# A nanobody against the helices of FlgN

How can a binder grip a helical surface where oily side chains lie among amides and charges? Covering the nonpolar groups releases water, but each polar group buried with them needs a new partner. This is the problem posed by the flagellar protein FlgN from Pantoea. Every structure and binding change described here is a computational prediction, not an observation.

Target sequence: MSDTRERVKILLLDIKQDTQRYDGLTALLQQQREAMIAGNADALQQINAALLPLYQQLNDAALRRSDILQALKLASDSQGITQLLRYLPVPLAQQVESWWRTLEINARECQQLNARNGVLLTMQQETLESLTGAPSRTFVYSR

Starting nanobody: EVQLVESGGGVVQPGGSLRLSCVASRIAISSLVIAWYRQTPGNQRDWLATILTKGAINYADSVKGRFTVSRDNAKNTVYLQMNSLRPEDTALYYCRDLVYPYWGQGTLVTVSS

Structure prediction before any mutation:
Amino acid sequence: MSDTRERVKILLLDIKQDTQRYDGLTALLQQQREAMIAGNADALQQINAALLPLYQQLNDAALRRSDILQALKLASDSQGITQLLRYLPVPLAQQVESWWRTLEINARECQQLNARNGVLLTMQQETLESLTGAPSRTFVYSR
Amino acid sequence: EVQLVESGGGVVQPGGSLRLSCVASRIAISSLVIAWYRQTPGNQRDWLATILTKGAINYADSVKGRFTVSRDNAKNTVYLQMNSLRPEDTALYYCRDLVYPYWGQGTLVTVSS
Repeated sequence: MSDTRERVKILLLDIKQDTQRYDGLTALLQQQREAMIAGNADALQQINAALLPLYQQLNDAALRRSDILQALKLASDSQGITQLLRYLPVPLAQQVESWWRTLEINARECQQLNARNGVLLTMQQETLESLTGAPSRTFVYSR
Repeated sequence: EVQLVESGGGVVQPGGSLRLSCVASRIAISSLVIAWYRQTPGNQRDWLATILTKGAINYADSVKGRFTVSRDNAKNTVYLQMNSLRPEDTALYYCRDLVYPYWGQGTLVTVSS
């Protein structure tokens, strides 16, 4: 019982924090495109360094979310969030639903920005290899 | 609604091979940063490999040399080719876009003698 309540608190905090993380990611991806167009290598290096921890935080939060939904015997997709809302007081459920809708919109925007910047991400990987003489590291959370 | 679906799991003998598929819908696979994970009962999900939008691939040390990721844009699919399979490779395998907020159902691989 207390374990379930604590799991739900972690999940809701993660959802709230993820809406902010996606906002930051969107802004960084837009700045990334602008730096690529301008040929500003220093800005690009700084932006890429800021992107990596955001991707790691989003991935960790998505893993925690899936684990919590599974522990609550809820679906791990959008149905699971909808099912969860039925167990929350209405004011809190409305707030969480608002955060979740914003999160989904922002996630789709980030996917589109990543696709637009995809060639440029490959070029950054090759640039890091030529600067260090080692294989480039994108999403270096497992190394 | 569901963007990625894992498939191709099954039962295979040790030393065998299996190819998993990660099929995208409603979005081009080439626009995604796809990572493969696996999970055994009672354990956390382990990262295996990531393919970037333009095709650069990174592998976890535990699977390097045995597992290979490839992508077929015409079929909108990322593959995980698993060779020299061992009983410890028995797991539920997932693919995921790193900015996507959801996990799929996964596909079960069982390696048994």

Numbering is sequential along each chain. Target residues are marked as FlgN's; all others are the nanobody's. Each candidate is compared with the baseline, the best design so far.

## CDR3 and its neighboring loops

What does T53→K + L98→I + V99→L do? The predicted effect is positive, and this becomes the baseline. In CDR3, L99 keeps valine's backbone hydrogen bond to FlgN Y22, while its longer side chain meets FlgN Y55 and N114 in a shifted pose. In CDR2, K53 bonds to the backbone of FlgN N114, a residue threonine only grazes. I98 has no steady partner. Extra reach may help, but no substitution is tested alone.

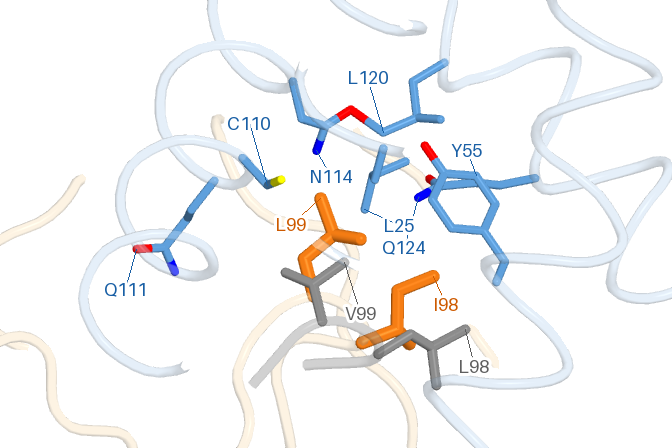
V99→L and L98→I near FlgN Y55, Q111 and N114, with old side chains gray, new ones orange and target residues blue. The close-ups each come from a single predicted structure, whose polar contacts are dashed; the text counts only contacts that most of the models share.

How does I57→P + P101→D fare? It is computed to be very unfavorable, with no reliable placement. I57 has no lasting contact, but P101 rests on FlgN L103 and A107, nonpolar neighbors that probably suit a carboxylate poorly.

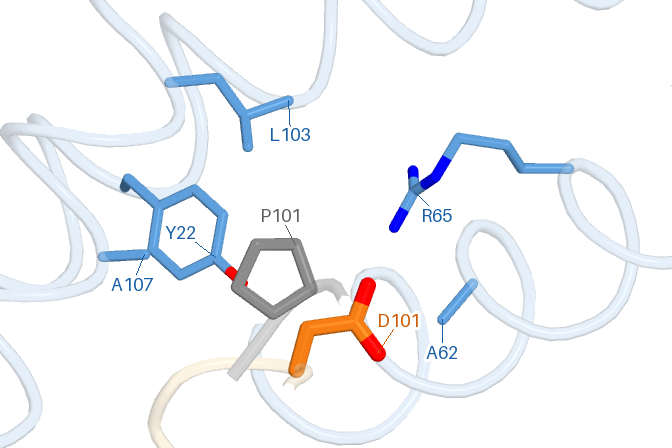
P101→D laid onto the earlier pose near FlgN R65, L103 and A107.

And Y100→G + P101→I? Predicted binding is weaker. I101 retains the backbone bond to FlgN R65 but trades FlgN L103 and A107 for Y22, W100 and E104. Position 100 makes only light contacts either way, though glycine may loosen the loop.

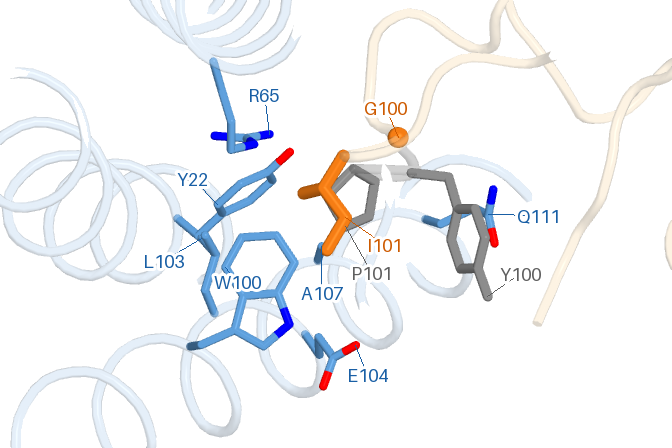
P101→I and Y100→G near FlgN Y22, W100 and E104.

What follows from L99→K + Y102→F? The pair is predicted to diminish binding sharply, and no dependable complex emerges. Lysine brings charge where leucine lies against FlgN Y55, and phenylalanine lacks the hydroxyl to bond with FlgN E104. Burying that charge is a plausible cost.

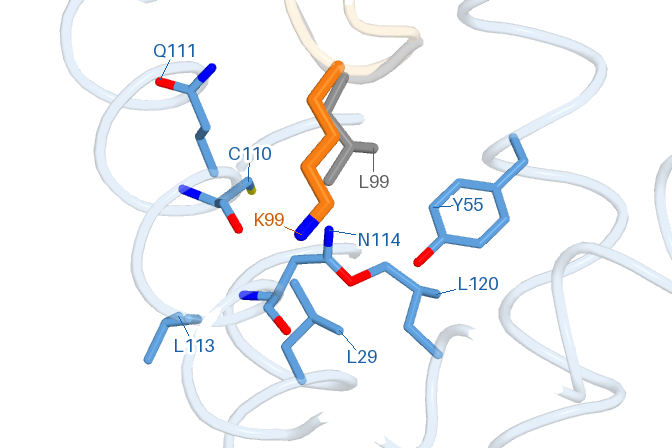
L99→K laid onto the earlier pose near FlgN Y55, C110 and N114.

How does L32→Y + P101→L compare? It is computed to be favorable, and both substitutions carry forward. L101 gives up the backbone bond to FlgN R65 but spans FlgN L103, E104 and A107, while the shifted pose brings L99 onto FlgN L25. In CDR1, Y32 only brushes the target, as leucine does, so improved CDR3 packing seems the likelier cause.

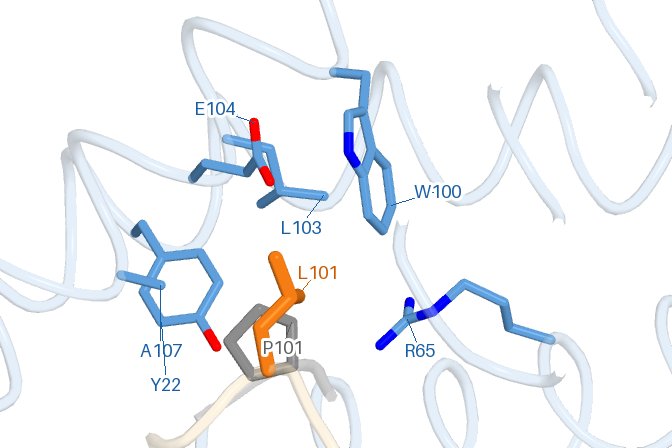
P101→L near FlgN L103, E104 and A107.

## Around FlgN Q111 and N114

What happens with K54→Q + A56→Q + D97→L? Predicted binding is much weaker. Neither CDR2 glutamine finds a steady partner, and leucine cannot replace D97's hydrogen bond to FlgN Q111. As the pose moves, S31 also loses its backbone bond to FlgN N114. These polar losses may explain the result.

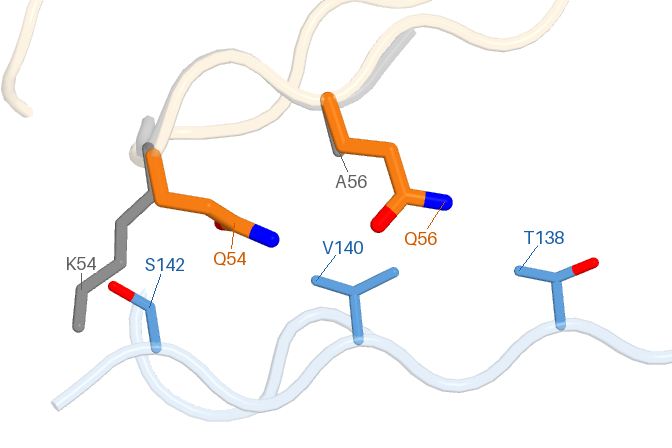
K54→Q and A56→Q near FlgN T138, V140 and S142, with the old binder laid onto the new pose.

Does S30→I + Y100→W + Y102→F change the prediction? The computed effect is about neutral, and the baseline stays. The new tryptophan leans more firmly on FlgN Q111, while I30 has no stable contact. F102 loses the bond to FlgN E104 but reaches FlgN R65 and L69. Gains and losses may cancel.

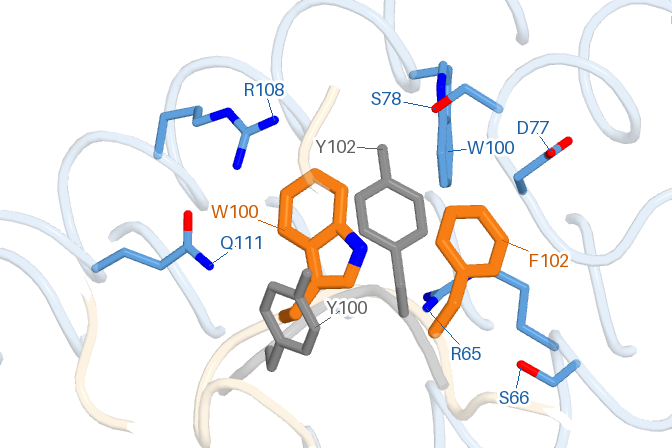
Y102→F and Y100→W near FlgN R65, D77, W100 and Q111.

What about L99→A + Y100→F? The predicted effect is strongly negative, with the placement unresolved. Baseline L99 nestles among FlgN L25, Y55, Q111 and N114, whereas Y100 merely skims FlgN Q111. Alanine probably leaves much of leucine's space empty.

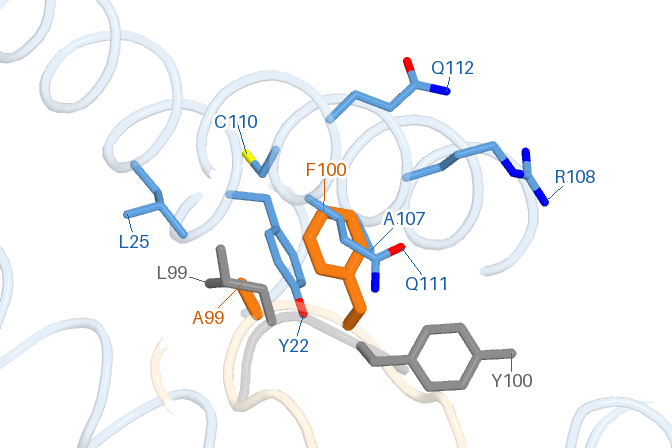
L99→A and Y100→F laid onto the earlier pose near FlgN Y22, L25 and Q111.

Where does K53→R + Y59→R + R96→E lead? It is computed to be highly unfavorable and yields no trustworthy structure. In the baseline, K53 bonds to FlgN N114, Y59 has no steady partner, and R96 grazes FlgN N59 and A62. Either the bulkier group at 53 or the charge reversal at 96 could matter, but the contacts do not settle it.

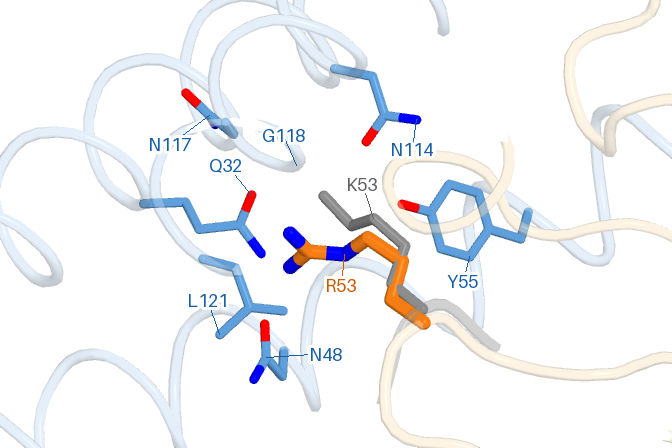
K53→R laid onto the earlier pose near FlgN Y55, N114 and G118.

What is the effect of Y32→A + R96→K? The pair is predicted to boost binding greatly and becomes the baseline. A32 drops tyrosine's faint contacts with FlgN Q111 and N114, and K96 only brushes FlgN A62. Elsewhere, V2 meets FlgN Q111, and W103 gains packing against FlgN A62 and a backbone bond to FlgN D77. Smaller side chains may let the framework settle, though their own contacts do not explain so large a gain.

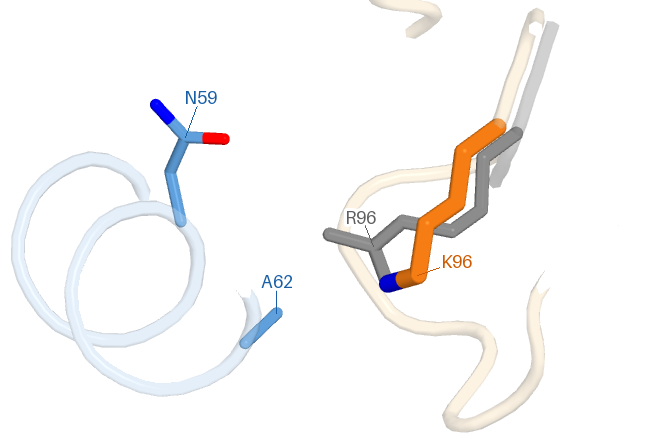
R96→K near FlgN N59 and A62.

## CDR2 and the wider binding face

How does K54→M + L101→A turn out? Predicted binding is far weaker, with no convincing arrangement. K54 is peripheral, lightly touching FlgN N48, F139 and Y141, but L101 presses against FlgN W100, L103 and E104. Shortening that leucine probably sacrifices useful packing.

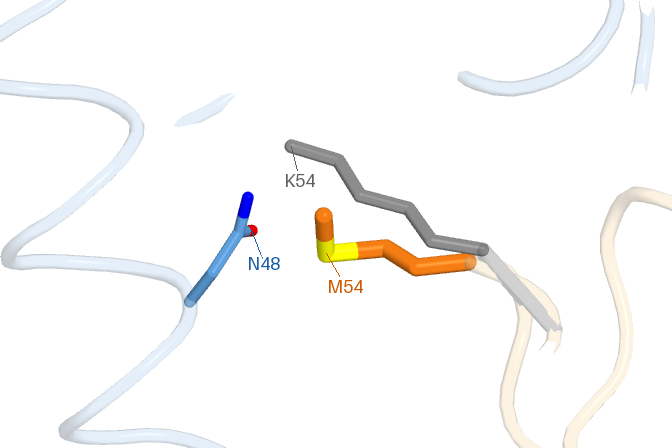
K54→M laid onto the earlier pose near FlgN N48.

What does S31→Q + G55→V + Y102→W bring? Its predicted effect is strongly negative. W102 exchanges tyrosine's bond to FlgN E104 for one to FlgN S78 and spreads onto FlgN L69 and I81. However, the pose shifts, position 31 loses its backbone bond to FlgN N114, and V33 and Y37 lose packing. V55 finds no partner. A richer local fit may come at the expense of the wider interface.

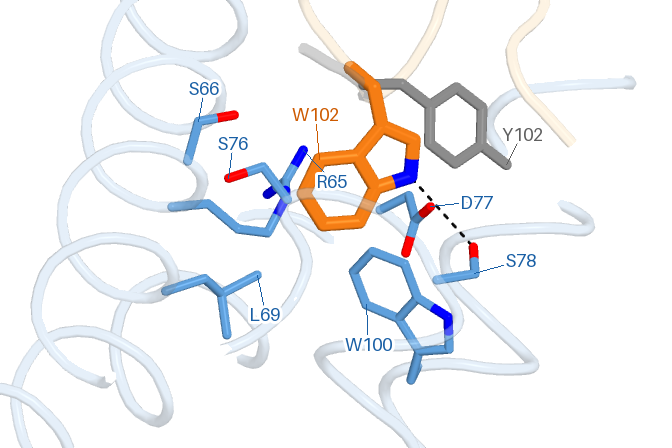
Y102→W near FlgN R65, L69, S78 and W100.

And I51→V + L52→A? This candidate is computed to be very unfavorable. Position 51 has no steady target contact in either form, but alanine removes the contact between nanobody L52 and FlgN L52, and the pose moves. That leucine pairing may anchor CDR2.

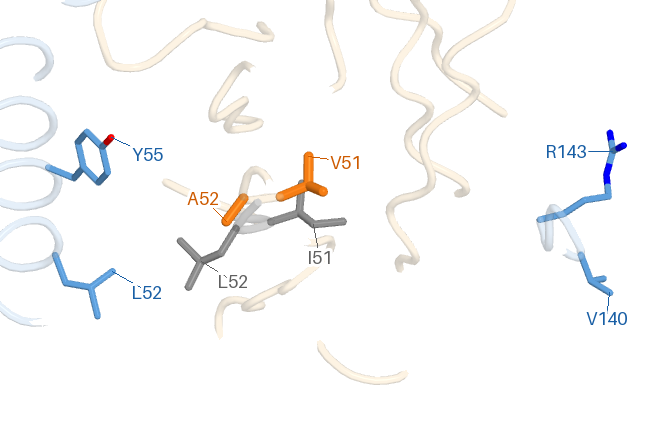
L52→A and I51→V near FlgN L52 and Y55.

What comes of G55→F + I98→N? It is predicted to diminish binding greatly. In this baseline, I98 lies against FlgN Y55, L58 and N59. Asparagine bonds to FlgN N59 but loses FlgN L58, while F55 reaches FlgN Q125 in a shifted pose. The new hydrogen bond may not repay the lost nonpolar packing, although the added ring could also disturb CDR2.

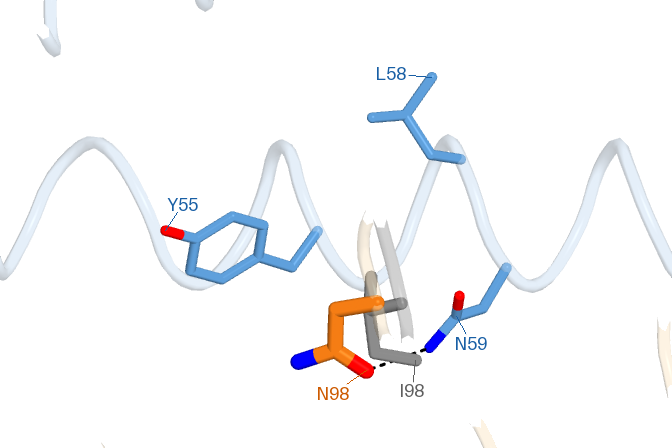
I98→N near FlgN Y55, L58 and N59.

How does S31→F + I51→D + A56→D fare? Predicted binding is weaker. F31 keeps the backbone bond to FlgN N114 and adds contact with FlgN G118, but D56 loses alanine's contact with FlgN R143. D51 has no target partner, and its charge may unsettle a position that usually faces into the fold.

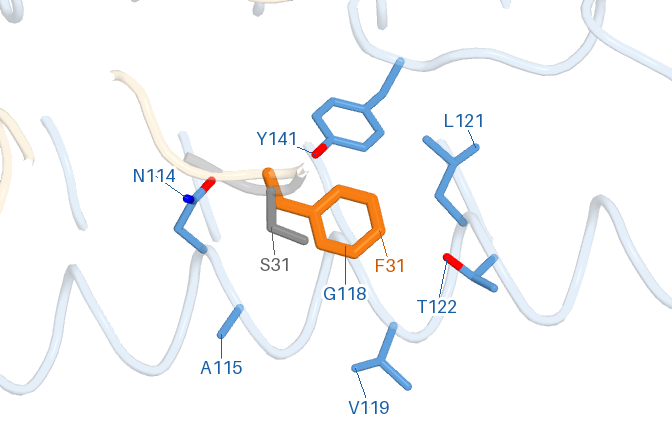
S31→F near FlgN N114, A115 and G118.

What about G55→F + L99→I? The predicted effect is strongly negative, leaving the pose uncertain. Isoleucine branches closer to the backbone than leucine and may fit poorly between FlgN L25, Y55 and C110. Yet G55, which has no steady contact, becomes phenylalanine in another unfavorable candidate too, so either substitution could be responsible.

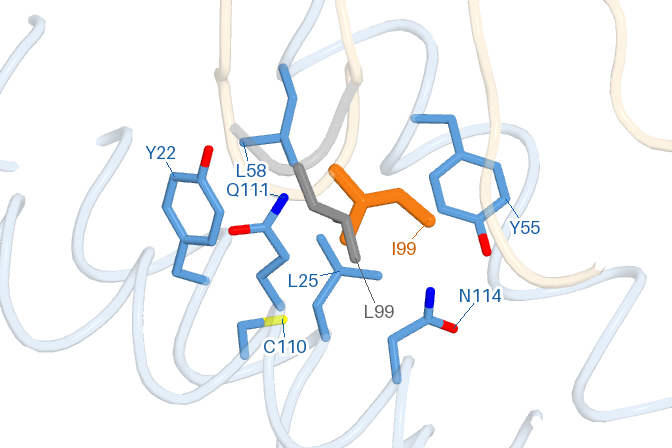
L99→I laid onto the earlier pose near FlgN L25, Y55 and C110.

What does I57→P + D97→K do? It is computed to be highly unfavorable, with no credible complex. Lysine replaces a hydrogen-bond acceptor facing FlgN Q111 with a longer, positive donor. I57 only grazes FlgN R143, but proline could distort the backbone, so the cause remains open.

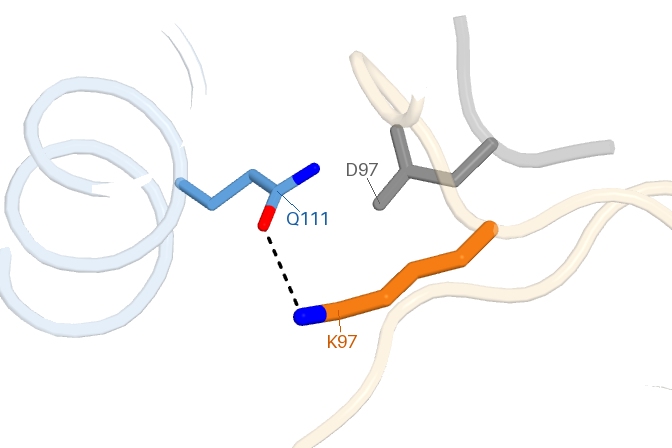
D97→K near FlgN Q111.

## The whole interface

The best design comes from the Y32→A + R96→K candidate, and its predicted binding is far stronger than the starting nanobody's. Altogether it carries L32→A + T53→K + R96→K + L98→I + V99→L + P101→L.

Final nanobody: EVQLVESGGGVVQPGGSLRLSCVASRIAISSAVIAWYRQTPGNQRDWLATILKKGAINYADSVKGRFTVSRDNAKNTVYLQMNSLRPEDTALYYCKDILYLYWGQGTLVTVSS

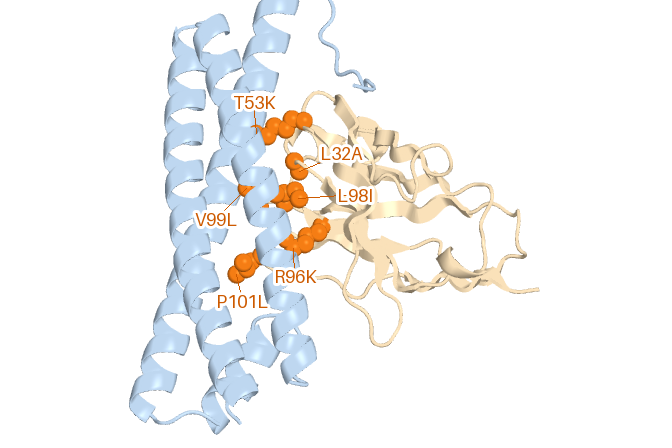
The final complex, with FlgN pale blue, the nanobody pale orange and side chains that differ from the start as orange spheres.

Because substitutions come in groups, preferences at single positions are inferences. The predictions favor a nonpolar CDR3 core: I98 against FlgN Y55 and L58, L99 between FlgN L25 and Y55, and L101 against FlgN W100 and L103. Nanobody L52 and framework Y37 and W103 extend the contact. Around this core, they favor hydrogen bonds from D97 to FlgN Q111 and from K53 and the S31 backbone to FlgN N114, together with a small residue at 32 paired with lysine at 96. Position 102 appears to accept tyrosine or phenylalanine.

The predictions argue against charging or shrinking positions 99 and 101, making 98 polar, trimming L52, replacing D97, or placing bulk at 55 or proline at 57. They also caution against a larger side chain, such as tryptophan at 102, when its new contacts come with losses across the rest of the interface.